# Tuning a minibinder against a bacterial response regulatory domain

The starting design is a 91-residue minibinder that rests its second and third helices against a bacterial response regulatory domain-containing protein.

Target sequence: MNTQRKTKKTKILIVDDDFDYLLQQKLILEAEGHEVITAENESQAKEIINTQDFDLAIVDLMMEDMDSGFILSYEIKKKHPLTPVIIVTAVKSQTGFSFESITQEEKKWIKADLILAKPVRAEQILKEIQKLQAA

Starting design: STPSERLIAELERLLAEGERKLERIPGLKEEILQSDKNDLRSIVAYRKSQVKAMTQEEAEEKAPLYVLIIKAVILGMYFEKREAAAEAAAQ

Predicted structure:
């Protein structure tokens, strides 16, 4: 049933300072036939952005003032303009974070395709990969 | 101070910082700088109006989201305009 998925690699950059999370996501995604590049910090991520291609980026850096995550999103879009970028964040808000709360004027400047609240499960990542492969 | 007053003050602080960041872009034309400041002011004014309509509980809960959005706008605007100004200077 899913032989074509296992033979069609998606190369995924995941940026997160939580090593256990990175390892868990890497193992699950590689079992599904994808290639995962991990970065534990902004410096490692910038090197990968500048030297490699990838089909999807998932960026979660500490969001104390948001500089790192949005800097990386902008740099990814500059170097790889067609690569989807998902920002994953642990924003303190406990109510649902909705795209309806981001205005059209704000979206003009925010350079990310999707913002998700942590924790992001591997099933969600696989679903986004499926959307990419169907397009 | 109340949560909404603190959030409004933080949004004002972010606006001032954003305007200073734009002012420091080498080679950004003055009319473009003023247009960008006006856009940022409009975005922040809208968010402040939303805060004023909130309960204090809502303001406290949503403050990180509002700060996140405004910081993201400022950074996106800054990088786009810095790159555009640098490209214009190179021609």
């Amino acid at each position: 049933m899913n032989t074509q998925r296992k033979t069609k690699k998606t190369k995924i950059l995941i940026v997160d300072d939580d090593f256990d999370y990175l390892l868990q996501q890497k193992l699950i995604l590689e079992a599904e036939g994808h290639e995962v590049i991990t970065a534990e910090n902004e410096s490692q991520a910038k090197e990968i952005i500048n030297t490699q291609d990838f089909d999807l980026a998932i960026v979660d850096l500490m969001m104390e003032d948001m500089d790192s995550g949005f800097i990386l999103s902008y740099e990814i879009k500059k170097k790889h303009p067609l690569t989807p970028v998902i920002i994953v964040t642990a924003v303190k808000s406990q109510t649902g974070f909705s795209f309806e709360s981001i205005t059209q004027e704000e979206k003009k400047w925010i350079k990310a395709d999707l913002i998700l609240a942590k924790p992001v499960r591997a099933e969600q990542i696989l679903k986004e990969i499926q959307k990419l492969q169907a397009a | 101070s109340t949560p909404s007053e603190r959030l409004i003050a933080e949004l004002e602080r972010l606006l001032a910082e954003g305007e200073r960041k734009l002012e420091r872009i080498p080679g950004l034309k003055e009319e473009i700088l003023q247009s960008d400041k006006n856009d940022l002011r409009s975005i922040v004014a809208y968010r402040k109006s939303q805060v004023k309509a909130m309960t204090q509980e809502e303001a406290e809960e949503k403050a990180p989201l509002y700060v996140l959005i405004i910081k993201a706008v400022i950074l996106g605007m800054y990088f786009e305009k810095r790159e555009a100004a640098a490209e214009a200077a190179a021609q």

Helix 3 lies across a hydrophobic surface that includes target Phe70, Phe97 and Trp109, ending beside target Tyr74 and Lys78. Helix 2 meets the acidic target pair Glu105 and Glu106.

All structures and binding outcomes here are computed, and none has been measured. Each round mutates the parent sequence, meaning the best binder so far.

## Round 1: I43Y

Binder Ile43, on helix 2, leans against target Glu105 and Glu106. With the parent sequence as the baseline, I43Y sharply lowers predicted affinity. The variant has no reliable modelled pose, so crowding by the larger ring is only a guess.

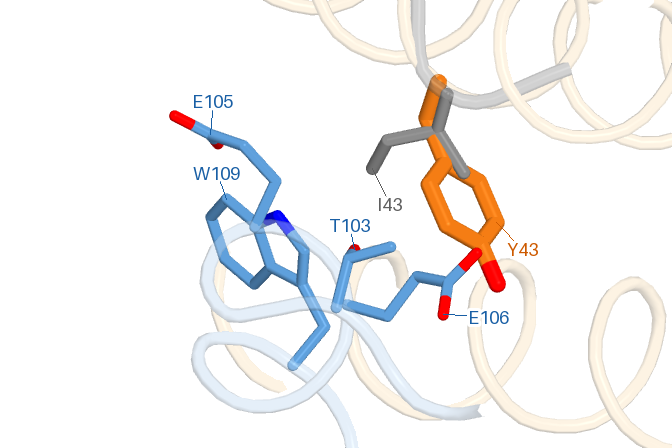
I43Y laid onto the parent's pose near target Glu105 and Glu106, with the old side chain gray, the new one orange and target residues blue. Each close-up shows one of several predicted models, with close polar atoms joined by dashes; some don't hold up in repeat predictions, and the text doesn't count them.

## Round 2: R47Y

Binder Arg47 forms a salt bridge with target Glu106 and a hydrogen bond to the backbone of target Ser101. I'd call R47Y a heavy loser for predicted binding. Tyrosine hydrogen-bonds to the glutamate but gives up the charge pairing and backbone bond, and its bulk may fit poorly.

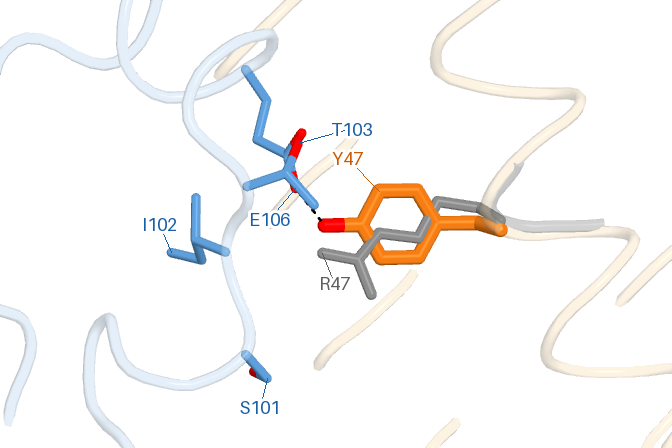
R47Y beside target Ser101 and Glu106.

## Round 3: E83D

Binder Glu83, late in helix 3, touches target Tyr74 and pairs with target Lys78. Next to the parent sequence, the E83D variant is predicted to bind better. Aspartate keeps the salt bridge and hydrogen-bonds to the tyrosine, probably because the shorter chain positions its carboxylate well. E83D carries forward.

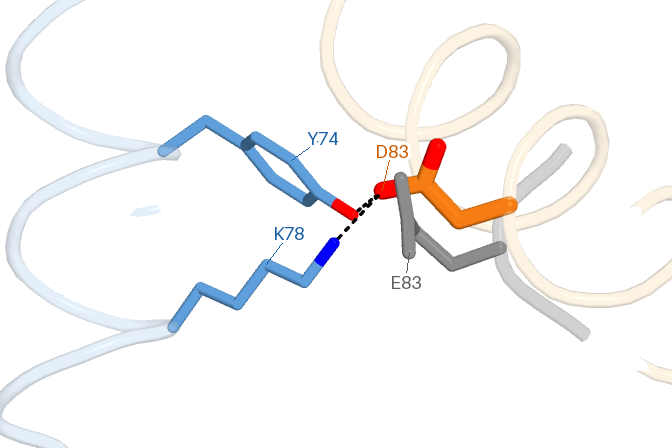
E83D beside target Tyr74 and Lys78.

## Round 4: L65A, V73M, M77A and E80D

Binder Leu65 grazes target Val91 and Ser101. Binder Val73, Met77 and Glu80 surround target Trp109, with Glu80 also bridging to target Lys111. Together, these mutations keep predicted affinity at baseline. The salt bridge survives, and Met73 and Ala77 still reach the tryptophan, suggesting a forgiving patch. The parent stays.

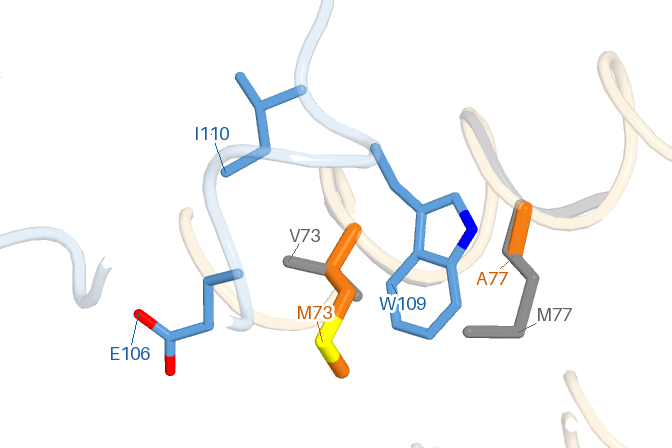
V73M and M77A near target Trp109 and Ile110.

## Round 5: I43Y, E61H, P64L and A72L

Binder Ile43 meets the target's glutamate pair, and Glu61 skims target Ser93 and Gln94. Binder Pro64 touches target Val91, while Ala72 faces target Phe70 and Ile110. I'd call this set a loser for predicted binding. Both leucines add hydrophobic contacts, but binder Tyr46 and Val73 lose some of their own. I43Y is a suspect after round 1, though the blame can't be separated.

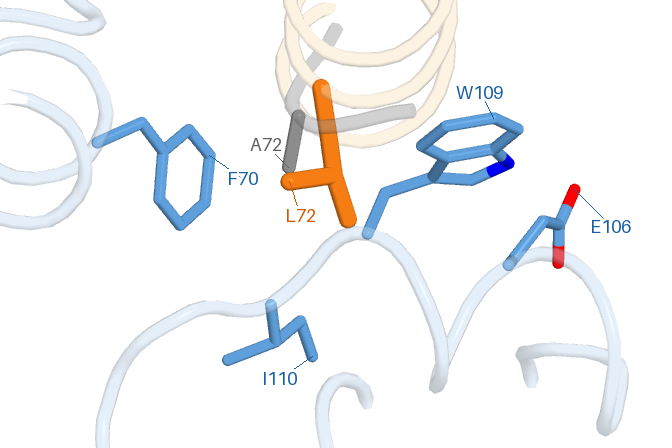
A72L among target Phe70, Trp109 and Ile110.

## Round 6: F79L

Binder Phe79 rests on target Ile71 and Tyr74. Compared with the parent sequence, F79L is expected to bind better. Leucine keeps both partners and makes a backbone hydrogen bond to the tyrosine, while binder Leu75 now reaches target Ile71. The smaller side chain may help the helix settle. F79L is kept.

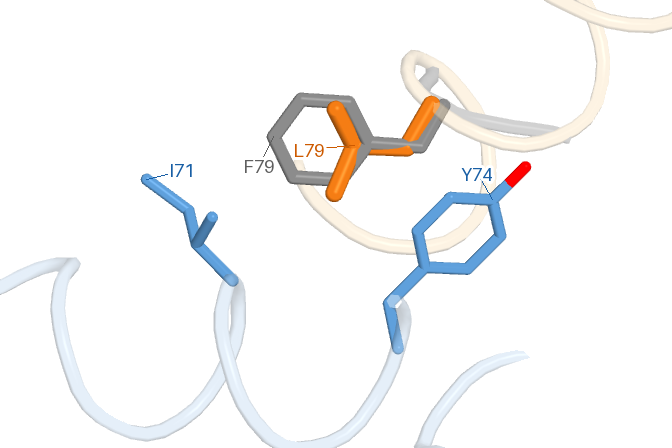
F79L against target Ile71 and Tyr74.

## Round 7: R47H

Binder Arg47 still links target Ser101 and Glu106. R47H leaves predicted affinity near baseline and is not adopted. Histidine hydrogen-bonds to the glutamate as tyrosine did, so round 2 may reflect ring size more than lost charge.

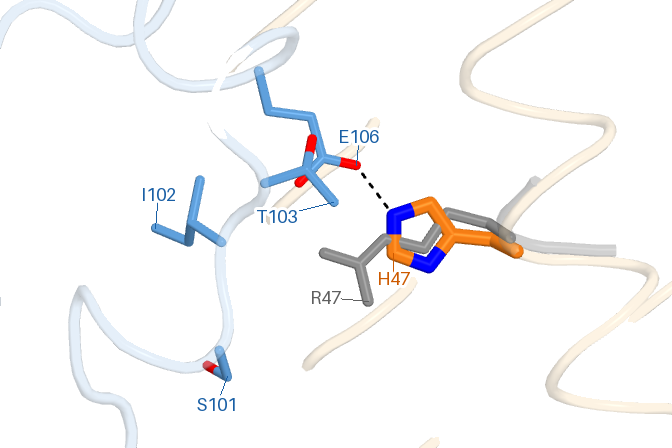
R47H beside target Ser101 and Glu106.

## Round 8: E61Q, K62A, L65E and K81A

On the binder, Glu61 brushes target Ser93, Lys62 has no lasting partner, Leu65 touches target Phe97, and Lys81 touches target Trp109. I'd call the combination neutral for predicted binding. New hydrogen bonds to target Ser93 and Ser101 may offset the lost tryptophan contact, or these positions may matter little. The parent stands.

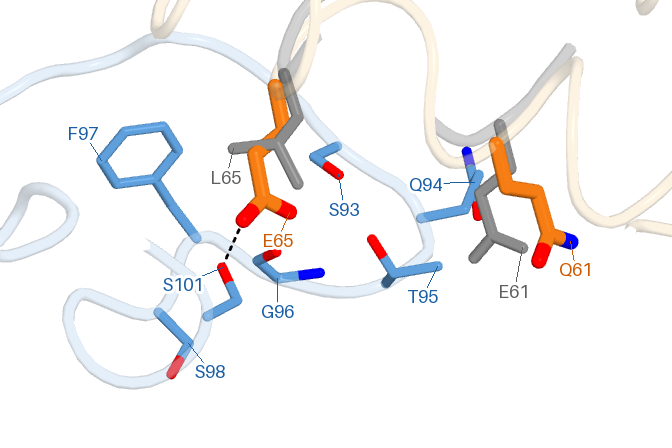
L65E and E61Q near target Ser93, Phe97 and Ser101.

## Round 9: V73A

Binder Val73 sits against target Glu106, Trp109 and Ile110. Next to the parent sequence, V73A is predicted to bind about equally well. Alanine hardly reaches the target, suggesting that valine's contacts are dispensable. The parent is unchanged.

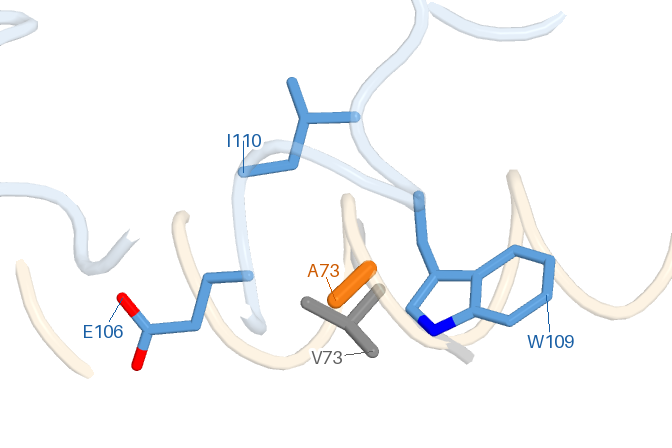
V73A facing target Glu106, Trp109 and Ile110.

## Round 10: V73K

The same valine, beside target Glu106, now becomes lysine. V73K lowers predicted affinity. Lysine touches only target Trp109 and forms no salt bridge, while the pose shifts and helix 2 loses contacts. A long, charged chain seems hard to house here.

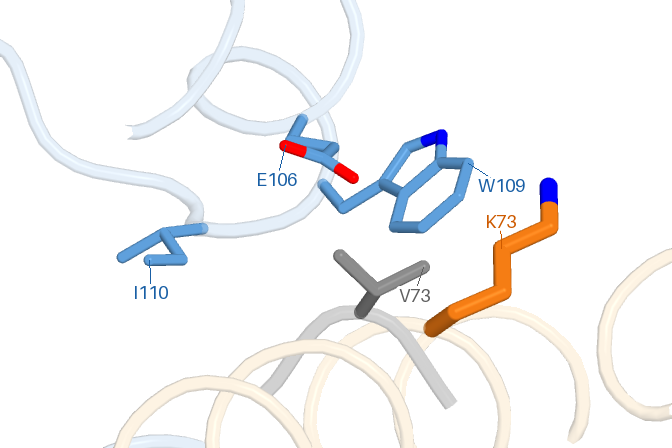
V73K near target Glu106, Trp109 and Ile110.

## Round 11: L68Y

Binder Leu68 nestles among target Leu61, Phe70, Val91 and Phe97. I'd call L68Y neutral for predicted binding, and leucine stays. Tyrosine contacts target Met66 and Val91, apparently trading one hydrophobic surface for another.

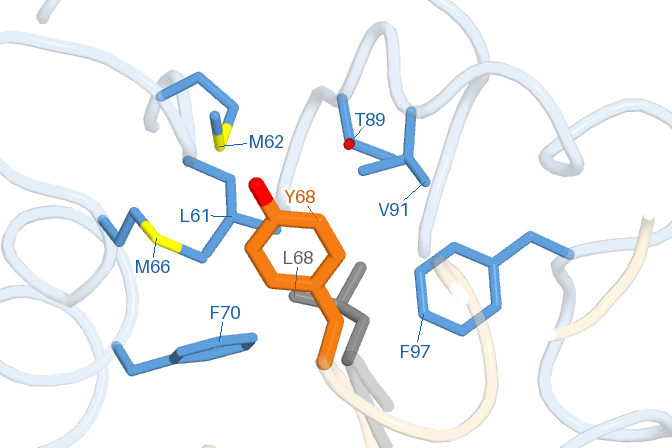
L68Y among target Met66, Phe70, Val91 and Phe97.

## Round 12: L68W, A72F, L79F and E80W

Binder Leu68 and Ala72 flank target Phe70, Leu79 meets target Ile71 and Tyr74, and Glu80 pairs with target Lys111. Next to the parent sequence, this aromatic variant is predicted to bind worse. The rings reach new partners, but the salt bridge and Leu79's backbone hydrogen bond disappear. Undoing F79L plausibly contributes, as may the combined bulk.

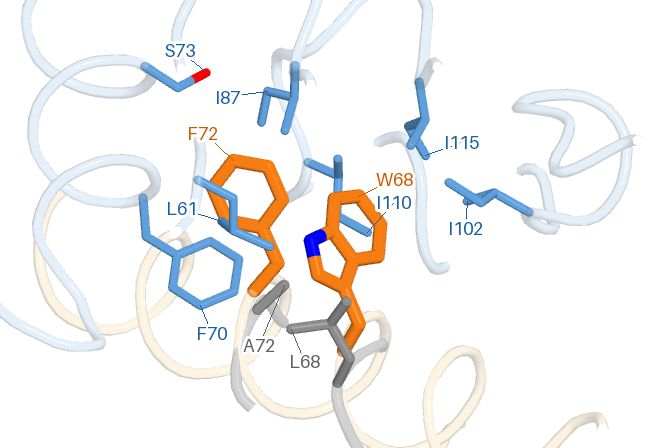
L68W and A72F among target Leu61, Phe70 and Ile110.

## Round 13: L79V

Binder Leu79 spans target Ile71 and Tyr74. L79V drops predicted affinity below the parent's. Valine loses the isoleucine contact and the backbone hydrogen bond. Leucine looks like the best fit, with valine too short and phenylalanine too bulky.

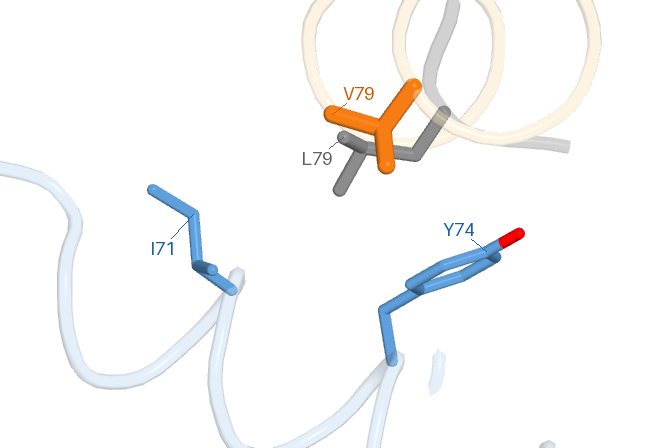
L79V beside target Ile71 and Tyr74.

## Round 14: L68M, I69Y, L75N and E80W

Binder Leu68 and Ile69 share target Phe97, Leu75 covers target Asp67, Phe70 and Ile71, and Glu80 bridges to target Lys111. I'd call this group a loser for predicted binding. Asn75 hydrogen-bonds to the aspartate but sheds its hydrophobic contacts, positions 68 and 69 leave target Phe97, and the salt bridge goes. Any of these could matter.

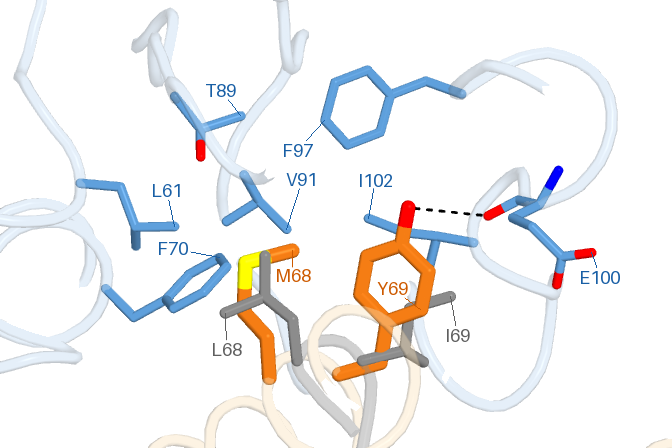
L68M and I69Y near target Phe70, Phe97 and Ile102.

## Round 15: L65A, V73A, L75W and K81Q

Binder Leu65 touches target Phe97, Val73 and Lys81 touch target Trp109, and Leu75 lies over target Asp67, Phe70 and Ile71. Against the parent sequence, this variant is predicted to bind better. Trp75 keeps leucine's partners and adds a hydrogen bond to the aspartate, a natural role for an indole ring. This round alone can't assign credit, and all four mutations carry forward.

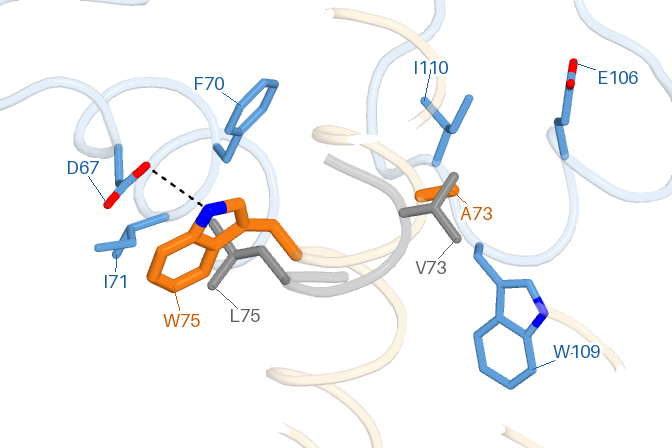
L75W and V73A with target Asp67, Phe70, Ile71 and Trp109.

## Round 16: E80T

Binder Glu80 now contacts the target only through its salt bridge to target Lys111. E80T holds predicted affinity at baseline and is not kept. Threonine touches target Trp109 instead, so the bridge appears replaceable.

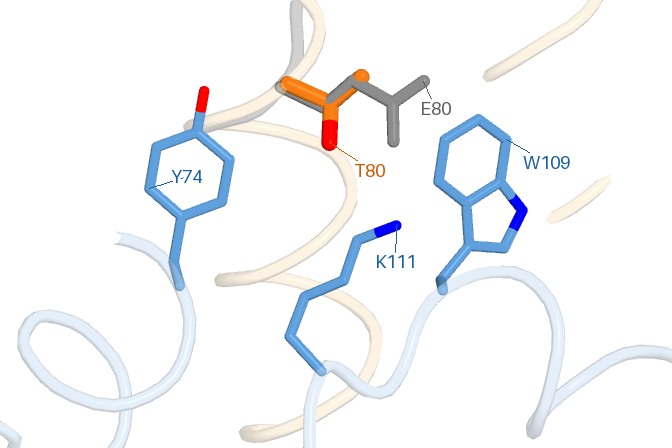
E80T near target Trp109 and Lys111.

## Round 17: W75L

Binder Trp75 hydrogen-bonds to target Asp67 and covers target Phe70 and Ile71. I'd call W75L a loser for predicted binding. Leucine loses the hydrogen bond and the isoleucine contact. This single reversal points to tryptophan as a source of the gain in round 15.

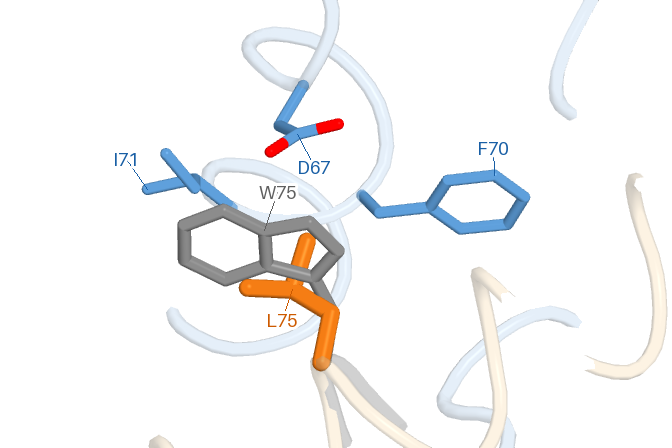
W75L against target Asp67, Phe70 and Ile71.

## Round 18: A65E

Binder Ala65 touches target Phe97. Next to the parent sequence, A65E is expected to bind about equally well, so alanine stays. Glutamate keeps that contact and hydrogen-bonds to target Ser101, perhaps gaining only what it pays to shed water.

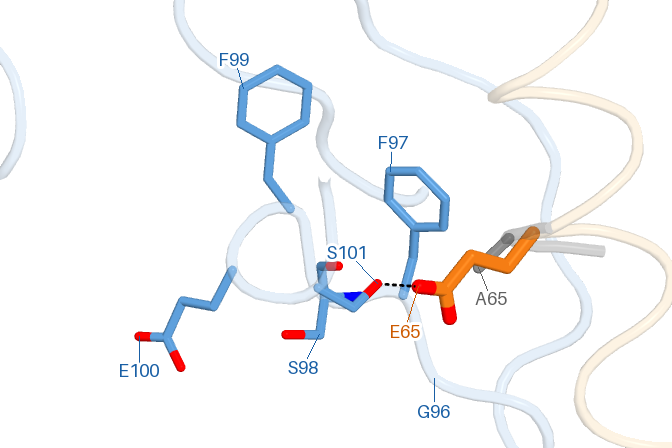
A65E beside target Phe97 and Ser101.

## Round 19: E60Q

Binder Glu60, on helix 3, has no persistent target contact. E60Q keeps predicted affinity at baseline and is not adopted. Glutamine finds no partner either, which probably explains the indifference.

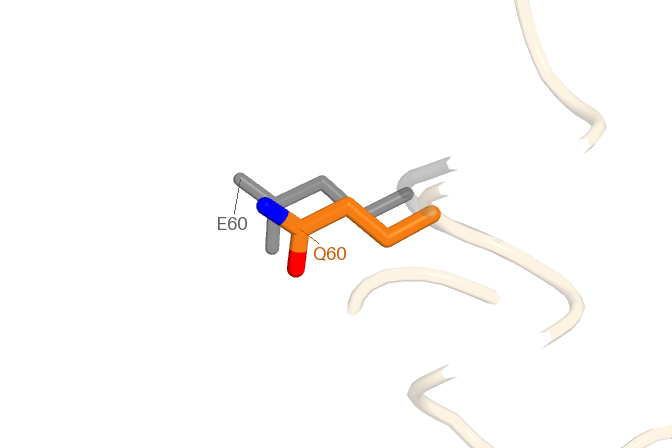
E60Q, with no target residue close enough to draw.

## The final design

The best design is the round 15 variant, carrying L65A, V73A, L75W, F79L, K81Q and E83D. It is predicted to bind far better than the start, with a confidently modelled interface.

Final sequence: STPSERLIAELERLLAEGERKLERIPGLKEEILQSDKNDLRSIVAYRKSQVKAMTQEEAEEKAPAYVLIIKAAIWGMYLEQRDAAAEAAAQ

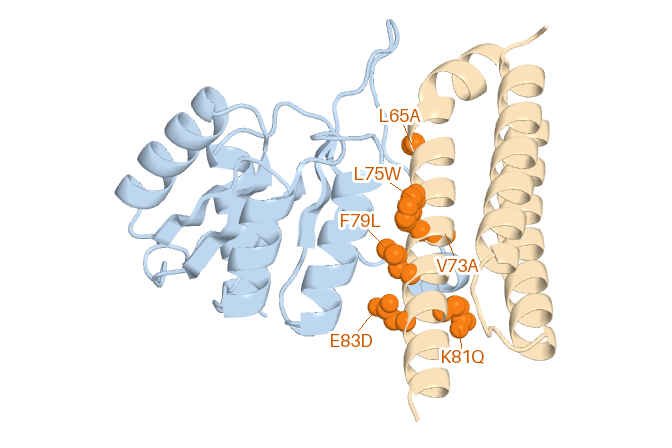
The final complex, with the target pale blue, the binder pale orange and side chains that differ from the start as orange spheres.

## What this target wants

The predictions favor a hydrophobic helix face with well-placed polar groups. The clearest preferences are tryptophan at binder position 75, covering target Phe70 and Ile71 while bonding to target Asp67; leucine at 79, against target Ile71 and Tyr74; and aspartate at 83, engaging target Tyr74 and Lys78.

On helix 2, they favor isoleucine at 43 and arginine or histidine at 47, facing target Glu106. Binder Leu68, Ile69 and Ala72 cover the hydrophobic center, where 68 also accepts tyrosine, though 69 and 72 are only varied in combinations. Positions 60, 65 and 80 look tolerant, and 73 can be as small as alanine.

The predictions argue against tyrosine at 43 or 47, lysine at 73, valine or phenylalanine at 79, and loading helix 3 with several large rings at once.